Nanobody replacements against ribonuclease VapC

The nanobody covers a surface of helices and loops on ribonuclease VapC from Actinomycetota, where arginines and acidic residues accompany hydrophobic side chains.

Target: MTRYLLDTNILLYARGGEHPYRDPCRATLLASRDGRLSLEASVEVVQEYAHVLLRRGDDRATILDEVDEVRAMLRLLEFDTDVLTVTTELLWSYADLGVRDAVHAATAIEADIDRVLSTDRVFDLVHEVNRVDPTDPELMPRS

Starting binder: QVQLVESGGGLVQPGRSLRLSCAASGYDISDDIIAWYRQAPGKQRELVASIFTGHDIYYADSVKGRFTISRDNGKNTVYLQMNSLKPEDTAVYYCNVIWVDYWGQGTQVTVSS

Co-folded model of the target and the binder:
């Protein structure tokens, strides 16, 4: 089964208001929960998501329930010093790459995952990975 | 209290440009997904563009290459630069903060000879 590294923005679109990306992003998360997609993510995705929920003003119980739900949908990958080394190399190589996106790309590289599921086109600039858009029809082909 | 105020609309001839602004108060939009929608009379509201980060930008097919969304976090403001305007761009334009699903009052854009 093809493995995809999840960028945080997939969660934000899936859990946000109306947007053309909302339903495609929701479908990928449900597919991962059902074992129809293999979505993996840095543990930093969960931290980023929790931060966004706190800033929105959600209460702690709601935030923790959302975190548990996200953890059930994803296989989480560690952020360690090997990932950090690749992160800093990517930051040197790609001026437009932000630190959080570099962590996600580095996590994919270190886990031997060549596909990054993201709406952020900055990943198109990173030669080491291939960005997959959540609206890509090949992402969830009919069996 | 969250307020979104759209401005910059008006009446212009086809081929001309307008710049819309969406200024937020009572809520920091710096790390949020901000969208511009439009609604023409008798039609459903449609997304025009959205921005999360500098490279996480969405455009409807009908406006790609003509419209540019941008943000100034220092002013808590999002912009829509609309170039090469066409009569079919005539609509009320609204901004929306997707996470909190909050909407402005809208600004009228009319493109007519």
């Amino acid at each position: 089964m093809t493995r995809y590294l999840l960028d945080t923005n997939i969660l934000l679109y899936a859990r946000g208001g109306e947007h053309p990306y909302r339903d495609p992003c929701r479908a990928t998360l449900l597919a991962s929960r059902d074992g129809r997609l293999s979505l993996e993510a840095s543990v930093e995705v969960v931290q980023e998501y929790a931060h966004v929920l706190l800033r929105r003003g959600d209460d702690r119980a709601t935030i923790l329930d959302e975190v548990d739900e996200v953890r059930a949908m994803l296989r989480l990958l560690e952020f360690d010093t090997d990932v950090l080394t690749v992160t800093t190399e990517l930051l040197w190589s790609y001026a437009d790459l932000g630190v959080r996106d570099a962590v996600h790309a580095a996590t994919a590289i270190e886990a031997d995952i060549d596909r990054v599921l993201s709406t952020d086109r900055v990943f198109d600039l990173v030669h080491e990975v291939n960005r997959v858009d959540p609206t890509d029809p090949e992402l969830m082909p009919r069996s | 209290q969250v307020q979104l105020v759209e401005s910059g609309g008006g009446l212009v001839q086809p081929g001309r440009s307008l710049r819309l602004s969406c200024a937020a108060s009572g809520y920091d939009i710096s790390d949020d997904i901000i969208a511009w929608y439009r609604q023409a009379p008798g039609k459903q509201r449609e997304l025009v563009a959205s921005i999360f980060t500098g490279h996480d930008i969405y455009y409807a097919d009908s406006v790609k290459g003509r419209f540019t969304i941008s943000r100034d976090n220092g002013k808590n403001t999002v912009y829509l630069q609309m170039n090469s305007l066409k009569p079919e761009d005539t609509a009320v334009y609204y901004c929306n903060v997707i996470w909190v699903d909050y909407w402005g009052q809208g600004t009228q854009v009319t493109v007519s000879s």

Structures and binding changes alike are computed, not measured. Numbering runs sequentially along each chain, not by antibody convention. Replaced residues belong to the binder, and their contact partners to the target.

Binder Ser50 hydrogen-bonds to target His19, and Ile98 rests on Gly16, Gly17 and His19. Where does p.Ser50Gln with p.Ile98Lys land relative to the start?

Prediction: Far below it. No reliable pose emerges; the longer side chains may not fit against this loop.

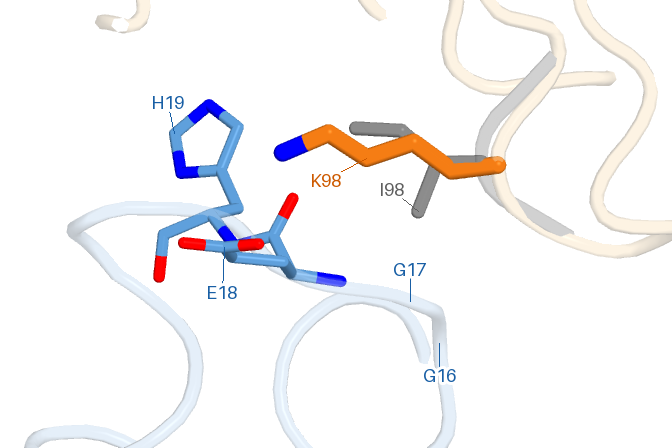
Replacement p.Ile98Lys, overlaid on the earlier pose near target Gly16 to His19, with the old side chain gray, the new orange and the target blue. Here and below, any dashes link polar atoms that lie close in one sampled model; the text counts only contacts that most of the models share.

Binder Thr53, His55 and Asp56 engage the target around Asp120, while Trp99 covers a patch including Leu12 and Val52. Would p.Thr53His, p.His55Thr, p.Asp56Thr and p.Trp99Tyr weaken or strengthen binding?

Prediction: Weaken it greatly, most likely. The candidate cannot be placed confidently, so the cause is unclear.

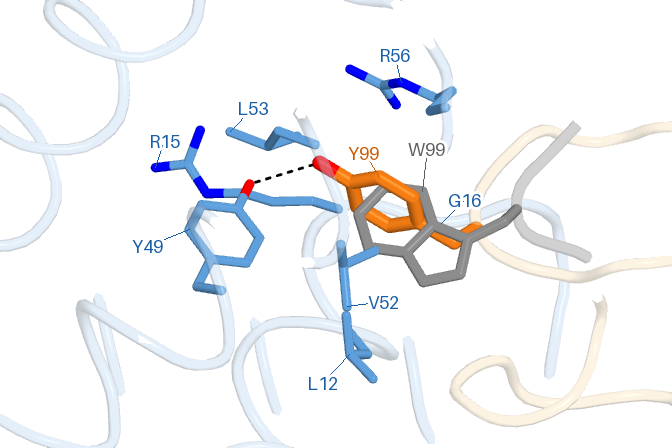
Replacement p.Trp99Tyr near target Leu12, Val52 and Arg56.

Binder Asp31 grazes target Arg55, and Phe52 rests against Asn9 and Leu12. Does a candidate with p.Asp31Glu and p.Phe52Leu bind less or more avidly?

Prediction: More avidly, and it becomes the working design. Leu52 keeps both partners, while Glu31 forms salt bridges with Arg55 and Arg100, plausibly through its longer reach.

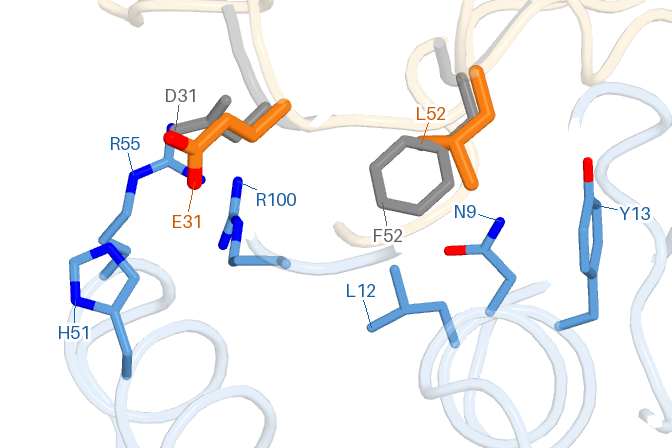
Replacements p.Phe52Leu and p.Asp31Glu near target Asn9, Leu12, Arg55 and Arg100.

Binder Ser50 bonds to target His19, and His55 touches Asp96, Arg121 and Val122. What happens to binding with p.Ser50Asp and p.His55Tyr?

Prediction: It probably deteriorates sharply. Asp50 keeps its bond, and Tyr55 bonds to Asp96 but loses the backbone bond to Arg121. Binder Thr53 also releases Asp120, suggesting a displaced CDR2 loop.

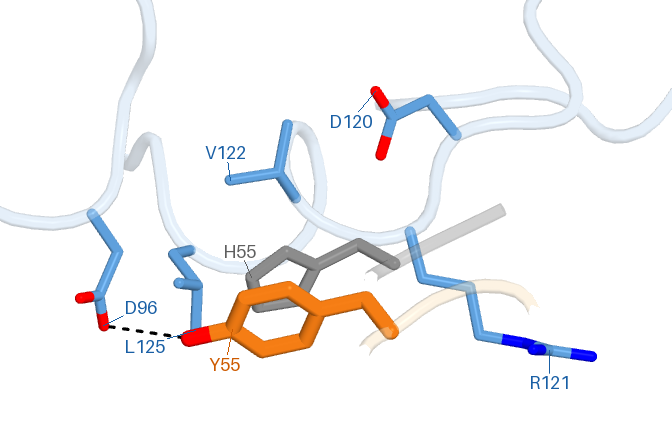
Replacement p.His55Tyr near target Asp96, Arg121 and Leu125.

Binder Glu31 pairs with target Arg55 and Arg100, and Tyr58 lies along His19, Pro20 and Tyr21. Do p.Glu31Asp and p.Tyr58Asp make a stronger or weaker binder?

Prediction: Weaker. Asp31 misses Arg100; Asp58 pairs with Arg121 but leaves His19 and Pro20. Shorter reach and lost packing may outweigh the new salt bridge.

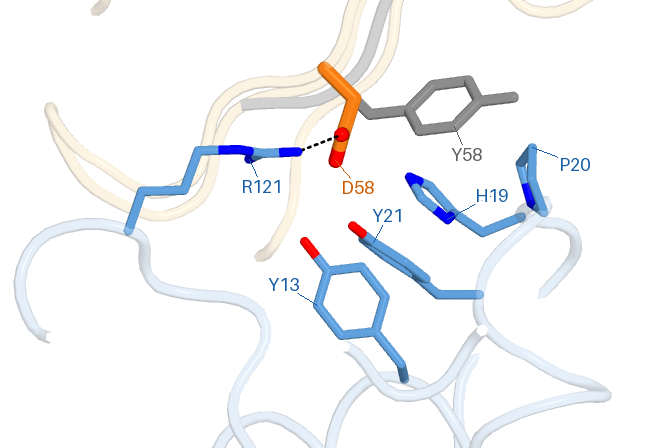
Replacement p.Tyr58Asp near target Pro20, Tyr21 and Arg121.

Binder Asp28 and Ile57 bond through their backbones to target Arg55 and Arg121 respectively; Tyr58 and Ile98 both touch His19. Where do p.Asp28Leu, p.Ile57Met, p.Tyr58Phe and p.Ile98Phe land relative to the working design?

Prediction: Below it. Met57 and Phe58 preserve their contacts, but Leu28 loses its bond, and Phe98 loses His19 and a backbone bond to Gly17. Its ring may be too bulky.

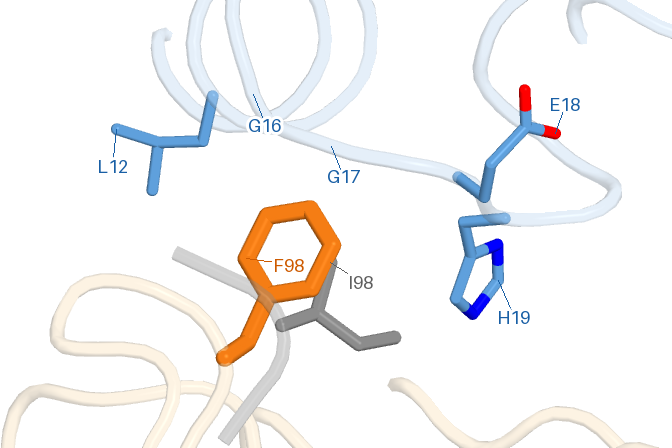
Replacement p.Ile98Phe near target Gly16, Gly17 and His19.

Binder Asp56 hydrogen-bonds to target Asn9, Tyr13 and Thr119, and Ile98 lines the Gly17 loop. Would p.Asp56Glu with p.Ile98Val bind more weakly or more strongly?

Prediction: More weakly, most likely. Both keep their hydrogen bonds, but Val98 packs less widely and binder Thr53 loses Asp120. The longer glutamate may nudge CDR2 aside.

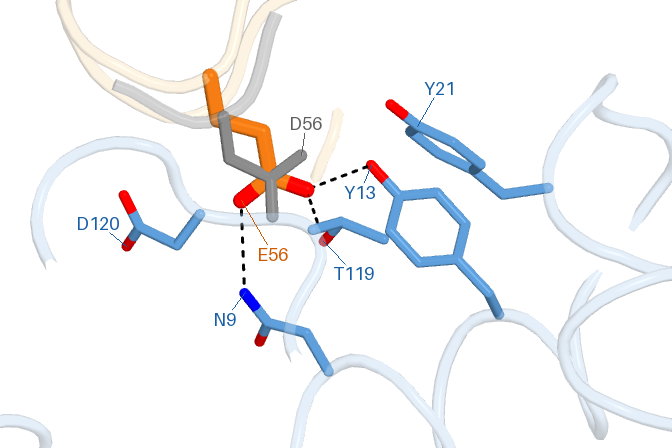
Replacement p.Asp56Glu near target Asn9, Tyr13 and Thr119.

Binder Tyr58 covers target His19 to Tyr21, and Trp99 spreads over Leu12, Tyr49, Val52 and their neighbours. With p.Tyr58Leu and p.Trp99Asn, is binding less or more avid?

Prediction: More avid, and both carry forward. Leu58 retains Pro20 and Tyr21, while Asn99 hydrogen-bonds to Arg56. Polar bonding may suit that arginine, though the contacts hardly explain why losing so much packing is tolerated.

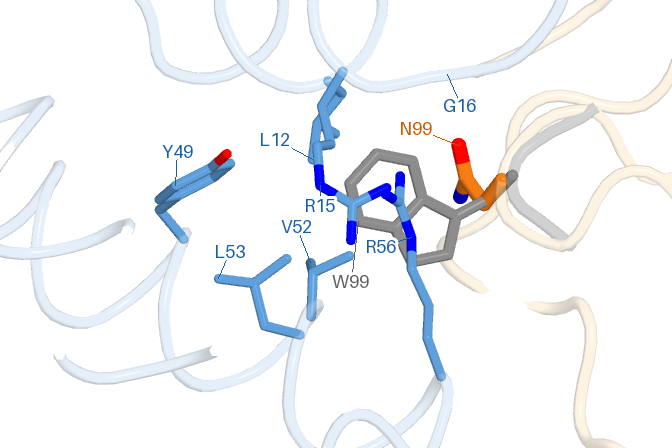
Replacement p.Trp99Asn near target Leu12, Val52 and Arg56.

Binder Ile33 sits against target Leu12 and Tyr13, which Leu52 now only brushes. How does binding respond to p.Ile33Ala and p.Leu52Arg?

Prediction: It probably falls steeply. Arg52 pairs with Asp120, but Ala33 loses Leu12 and binder Asp56 loses its Asn9 bond. Reduced hydrophobic cover is a plausible cause.

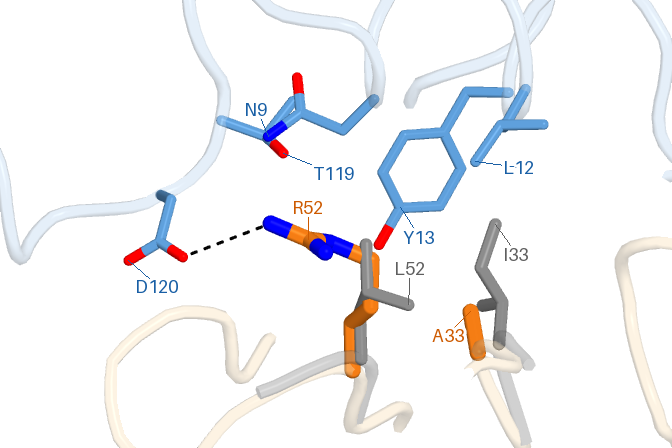
Replacements p.Leu52Arg and p.Ile33Ala near target Leu12, Tyr13 and Asp120.

Binder Asp28 bonds to target Arg55, Gly54 has no lasting partner, Ile98 lines the Gly17 loop and Val100 touches Arg56. Is a candidate with p.Asp28Thr, p.Gly54Pro, p.Ile98Val and p.Val100Ile stronger or weaker?

Prediction: Stronger, and all four join the working design. Their contacts change little, but binder Leu52 settles onto Leu12 and Asp101 onto Gly17. Proline may stiffen CDR2, although no replacement earns individual credit.

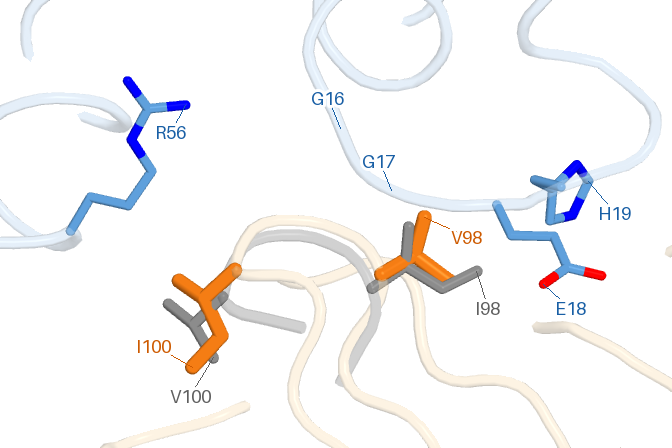
Replacements p.Ile98Val and p.Val100Ile near target Gly17, His19 and Arg56.

Binder Asn99 now only skims the target, while Ile100 leans on Arg56. Where do p.Asn99Lys and p.Ile100Ala land relative to the working design?

Prediction: Far below it. Lys99 bonds to the Arg15 backbone but brings positive charge beside Arg56, which Ala100 scarcely reaches. Repulsion and lost packing could both contribute.

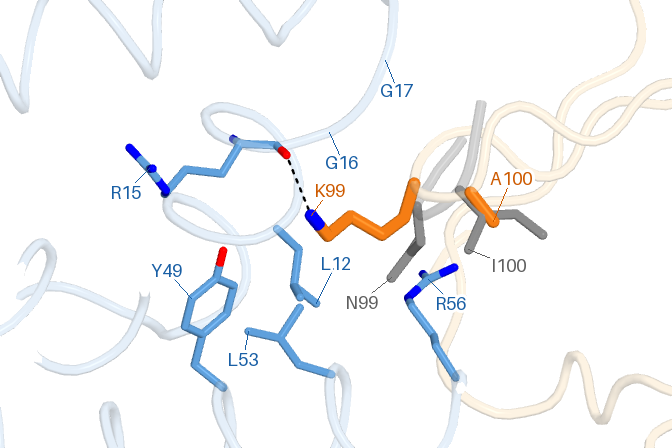
Replacements p.Asn99Lys and p.Ile100Ala near target Arg15 and Arg56.

Binder Thr28 and Asp32 hold target Arg55, Leu52 touches Leu12, and Leu58 meets Pro20 and Tyr21. Would p.Thr28Val, p.Asp32Gly, p.Leu52Ile and p.Leu58Ala weaken or strengthen binding?

Prediction: Weaken it greatly, most likely. Those contacts fade, and Ile52 shifts to Asn9. Binder Glu31 regains a salt bridge to Arg55, apparently too little compensation.

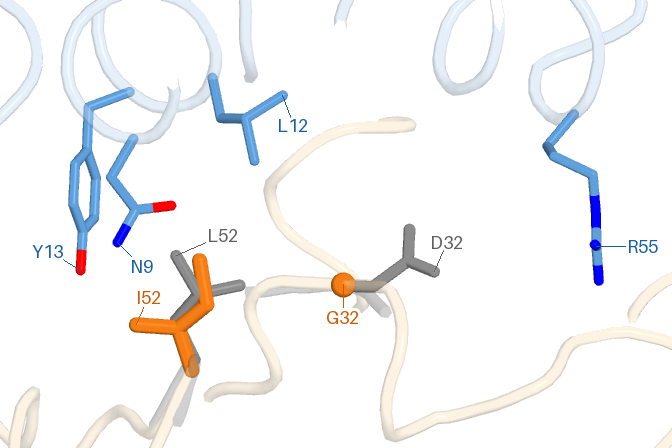
Replacements p.Leu52Ile and p.Asp32Gly near target Asn9, Leu12 and Arg55.

Binder Thr28 and His55 make backbone bonds to target Arg55 and Arg121 respectively. Does p.Thr28Asp with p.His55Tyr bind less or more avidly?

Prediction: About equally avidly, so the working design stays. Both bonds survive, and Tyr55 adds an Asp96 bond and Leu125 contact. Tyrosine seems tolerable, casting suspicion on Asp50 in their earlier pairing.

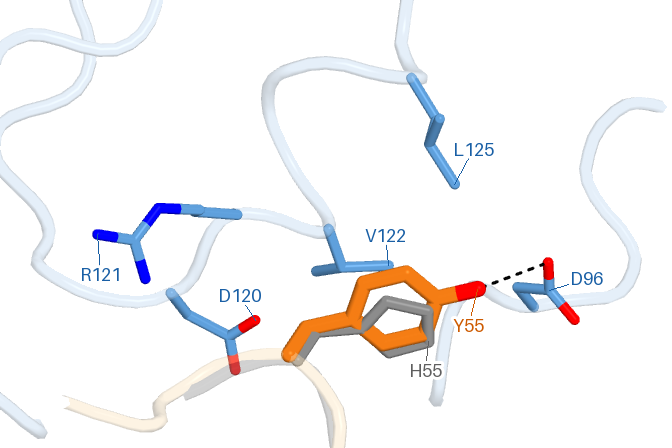
Replacement p.His55Tyr near target Asp96, Arg121, Val122 and Leu125.

Binder Thr53 hydrogen-bonds to target Asp120, and binder Asn96 grazes Glu18. What happens to binding with p.Thr53Ile and p.Asn96Asp?

Prediction: It probably deteriorates. Ile53 touches Asp120 without bonding, and the new aspartate remains near Glu18. The missing hydroxyl or charge repulsion may be responsible.

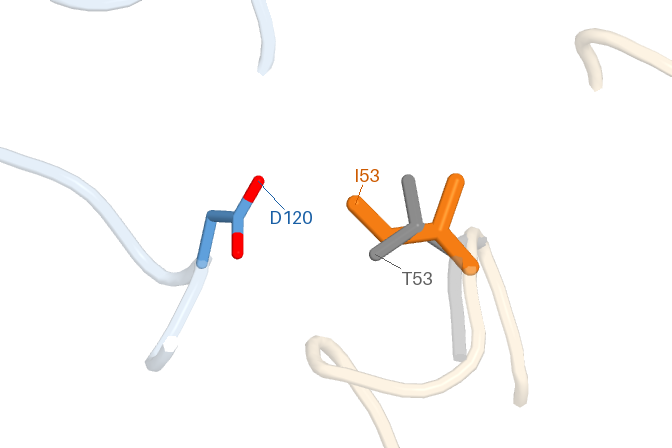
Replacement p.Thr53Ile near target Asp120.

Binder Ile29 brushes target Arg55, and Ser50 bonds to His19. Do p.Ile29Trp and p.Ser50His make a stronger or weaker binder?

Prediction: Much weaker. Trp29 stays peripheral. His50 adds Tyr13 and Tyr21 contacts, but binder Leu52 loses Leu12 and Asp56 loses its Asn9 bond, suggesting crowding.

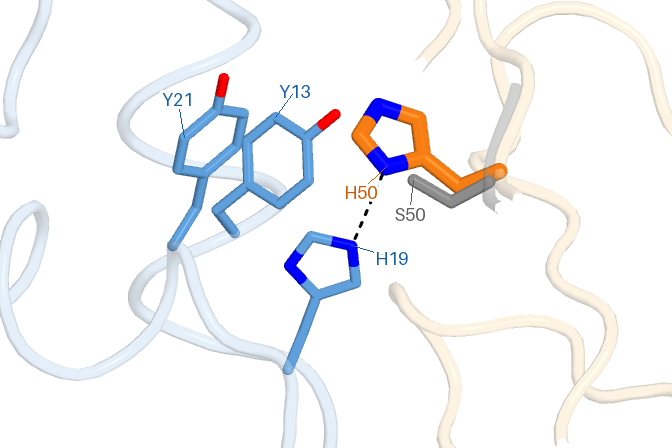
Replacement p.Ser50His near target Tyr13, His19 and Tyr21.

Binder Tyr27 and Asn99 touch the target lightly, Ile33 covers Leu12 and Tyr13, and Ser50 bonds to His19. Where do p.Tyr27Phe, p.Ile33Val, p.Ser50Asp and p.Asn99Asp land relative to the working design?

Prediction: Far below it. Asp99 pairs with Arg56 and Asp50 keeps His19, but Val33 loses Leu12 and binder Asp56 loses Tyr13. Disruption around that helix may dominate.

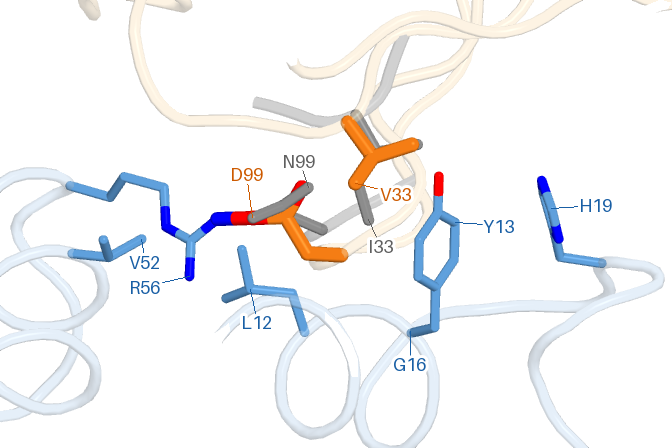
Replacements p.Asn99Asp and p.Ile33Val near target Leu12, Tyr13 and Arg56.

The best design combines p.Asp28Thr, p.Asp31Glu, p.Phe52Leu, p.Gly54Pro, p.Tyr58Leu, p.Ile98Val, p.Trp99Asn and p.Val100Ile. Its interface is confidently modelled, and its predicted binding is far better than the start's.

Final binder: QVQLVESGGGLVQPGRSLRLSCAASGYTISEDIIAWYRQAPGKQRELVASILTPHDILYADSVKGRFTISRDNGKNTVYLQMNSLKPEDTAVYYCNVVNIDYWGQGTQVTVSS

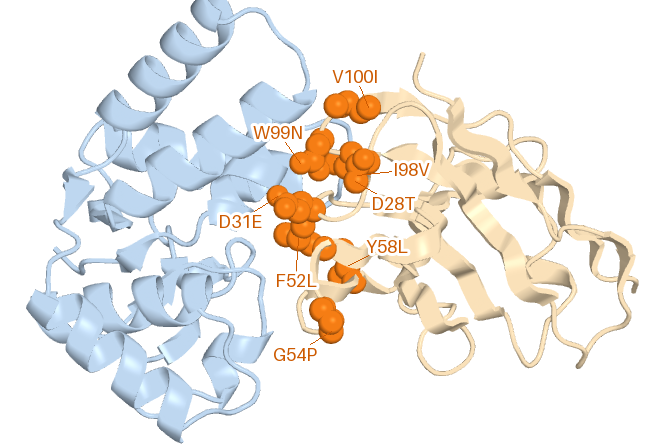
The final complex, with the target pale blue, the binder pale orange and changed side chains as orange spheres.

The predictions favor a polar CDR2 network: binder Ser50 to target His19, Thr53 to Asp120, Asp56 to Asn9, Tyr13 and Thr119, and the backbone at position 55 to Arg121. Around it they favor aliphatic binder side chains: Ile33 and Leu52 on Leu12, Leu58 on Pro20 and Tyr21, Val98 on the Gly17 loop and Ile100 on Arg56. In CDR1 they favor acids, with Asp32 pairing with Arg55 and Glu31 ending up bonded to His51. Position 99 need not be aromatic.

Because replacements come in groups, individual preferences remain inferences. Still, the predictions favor avoiding bulk or charge at binder position 50, smaller side chains at 33, positive charge at 52 or 99, and new salt bridges that cost existing packing.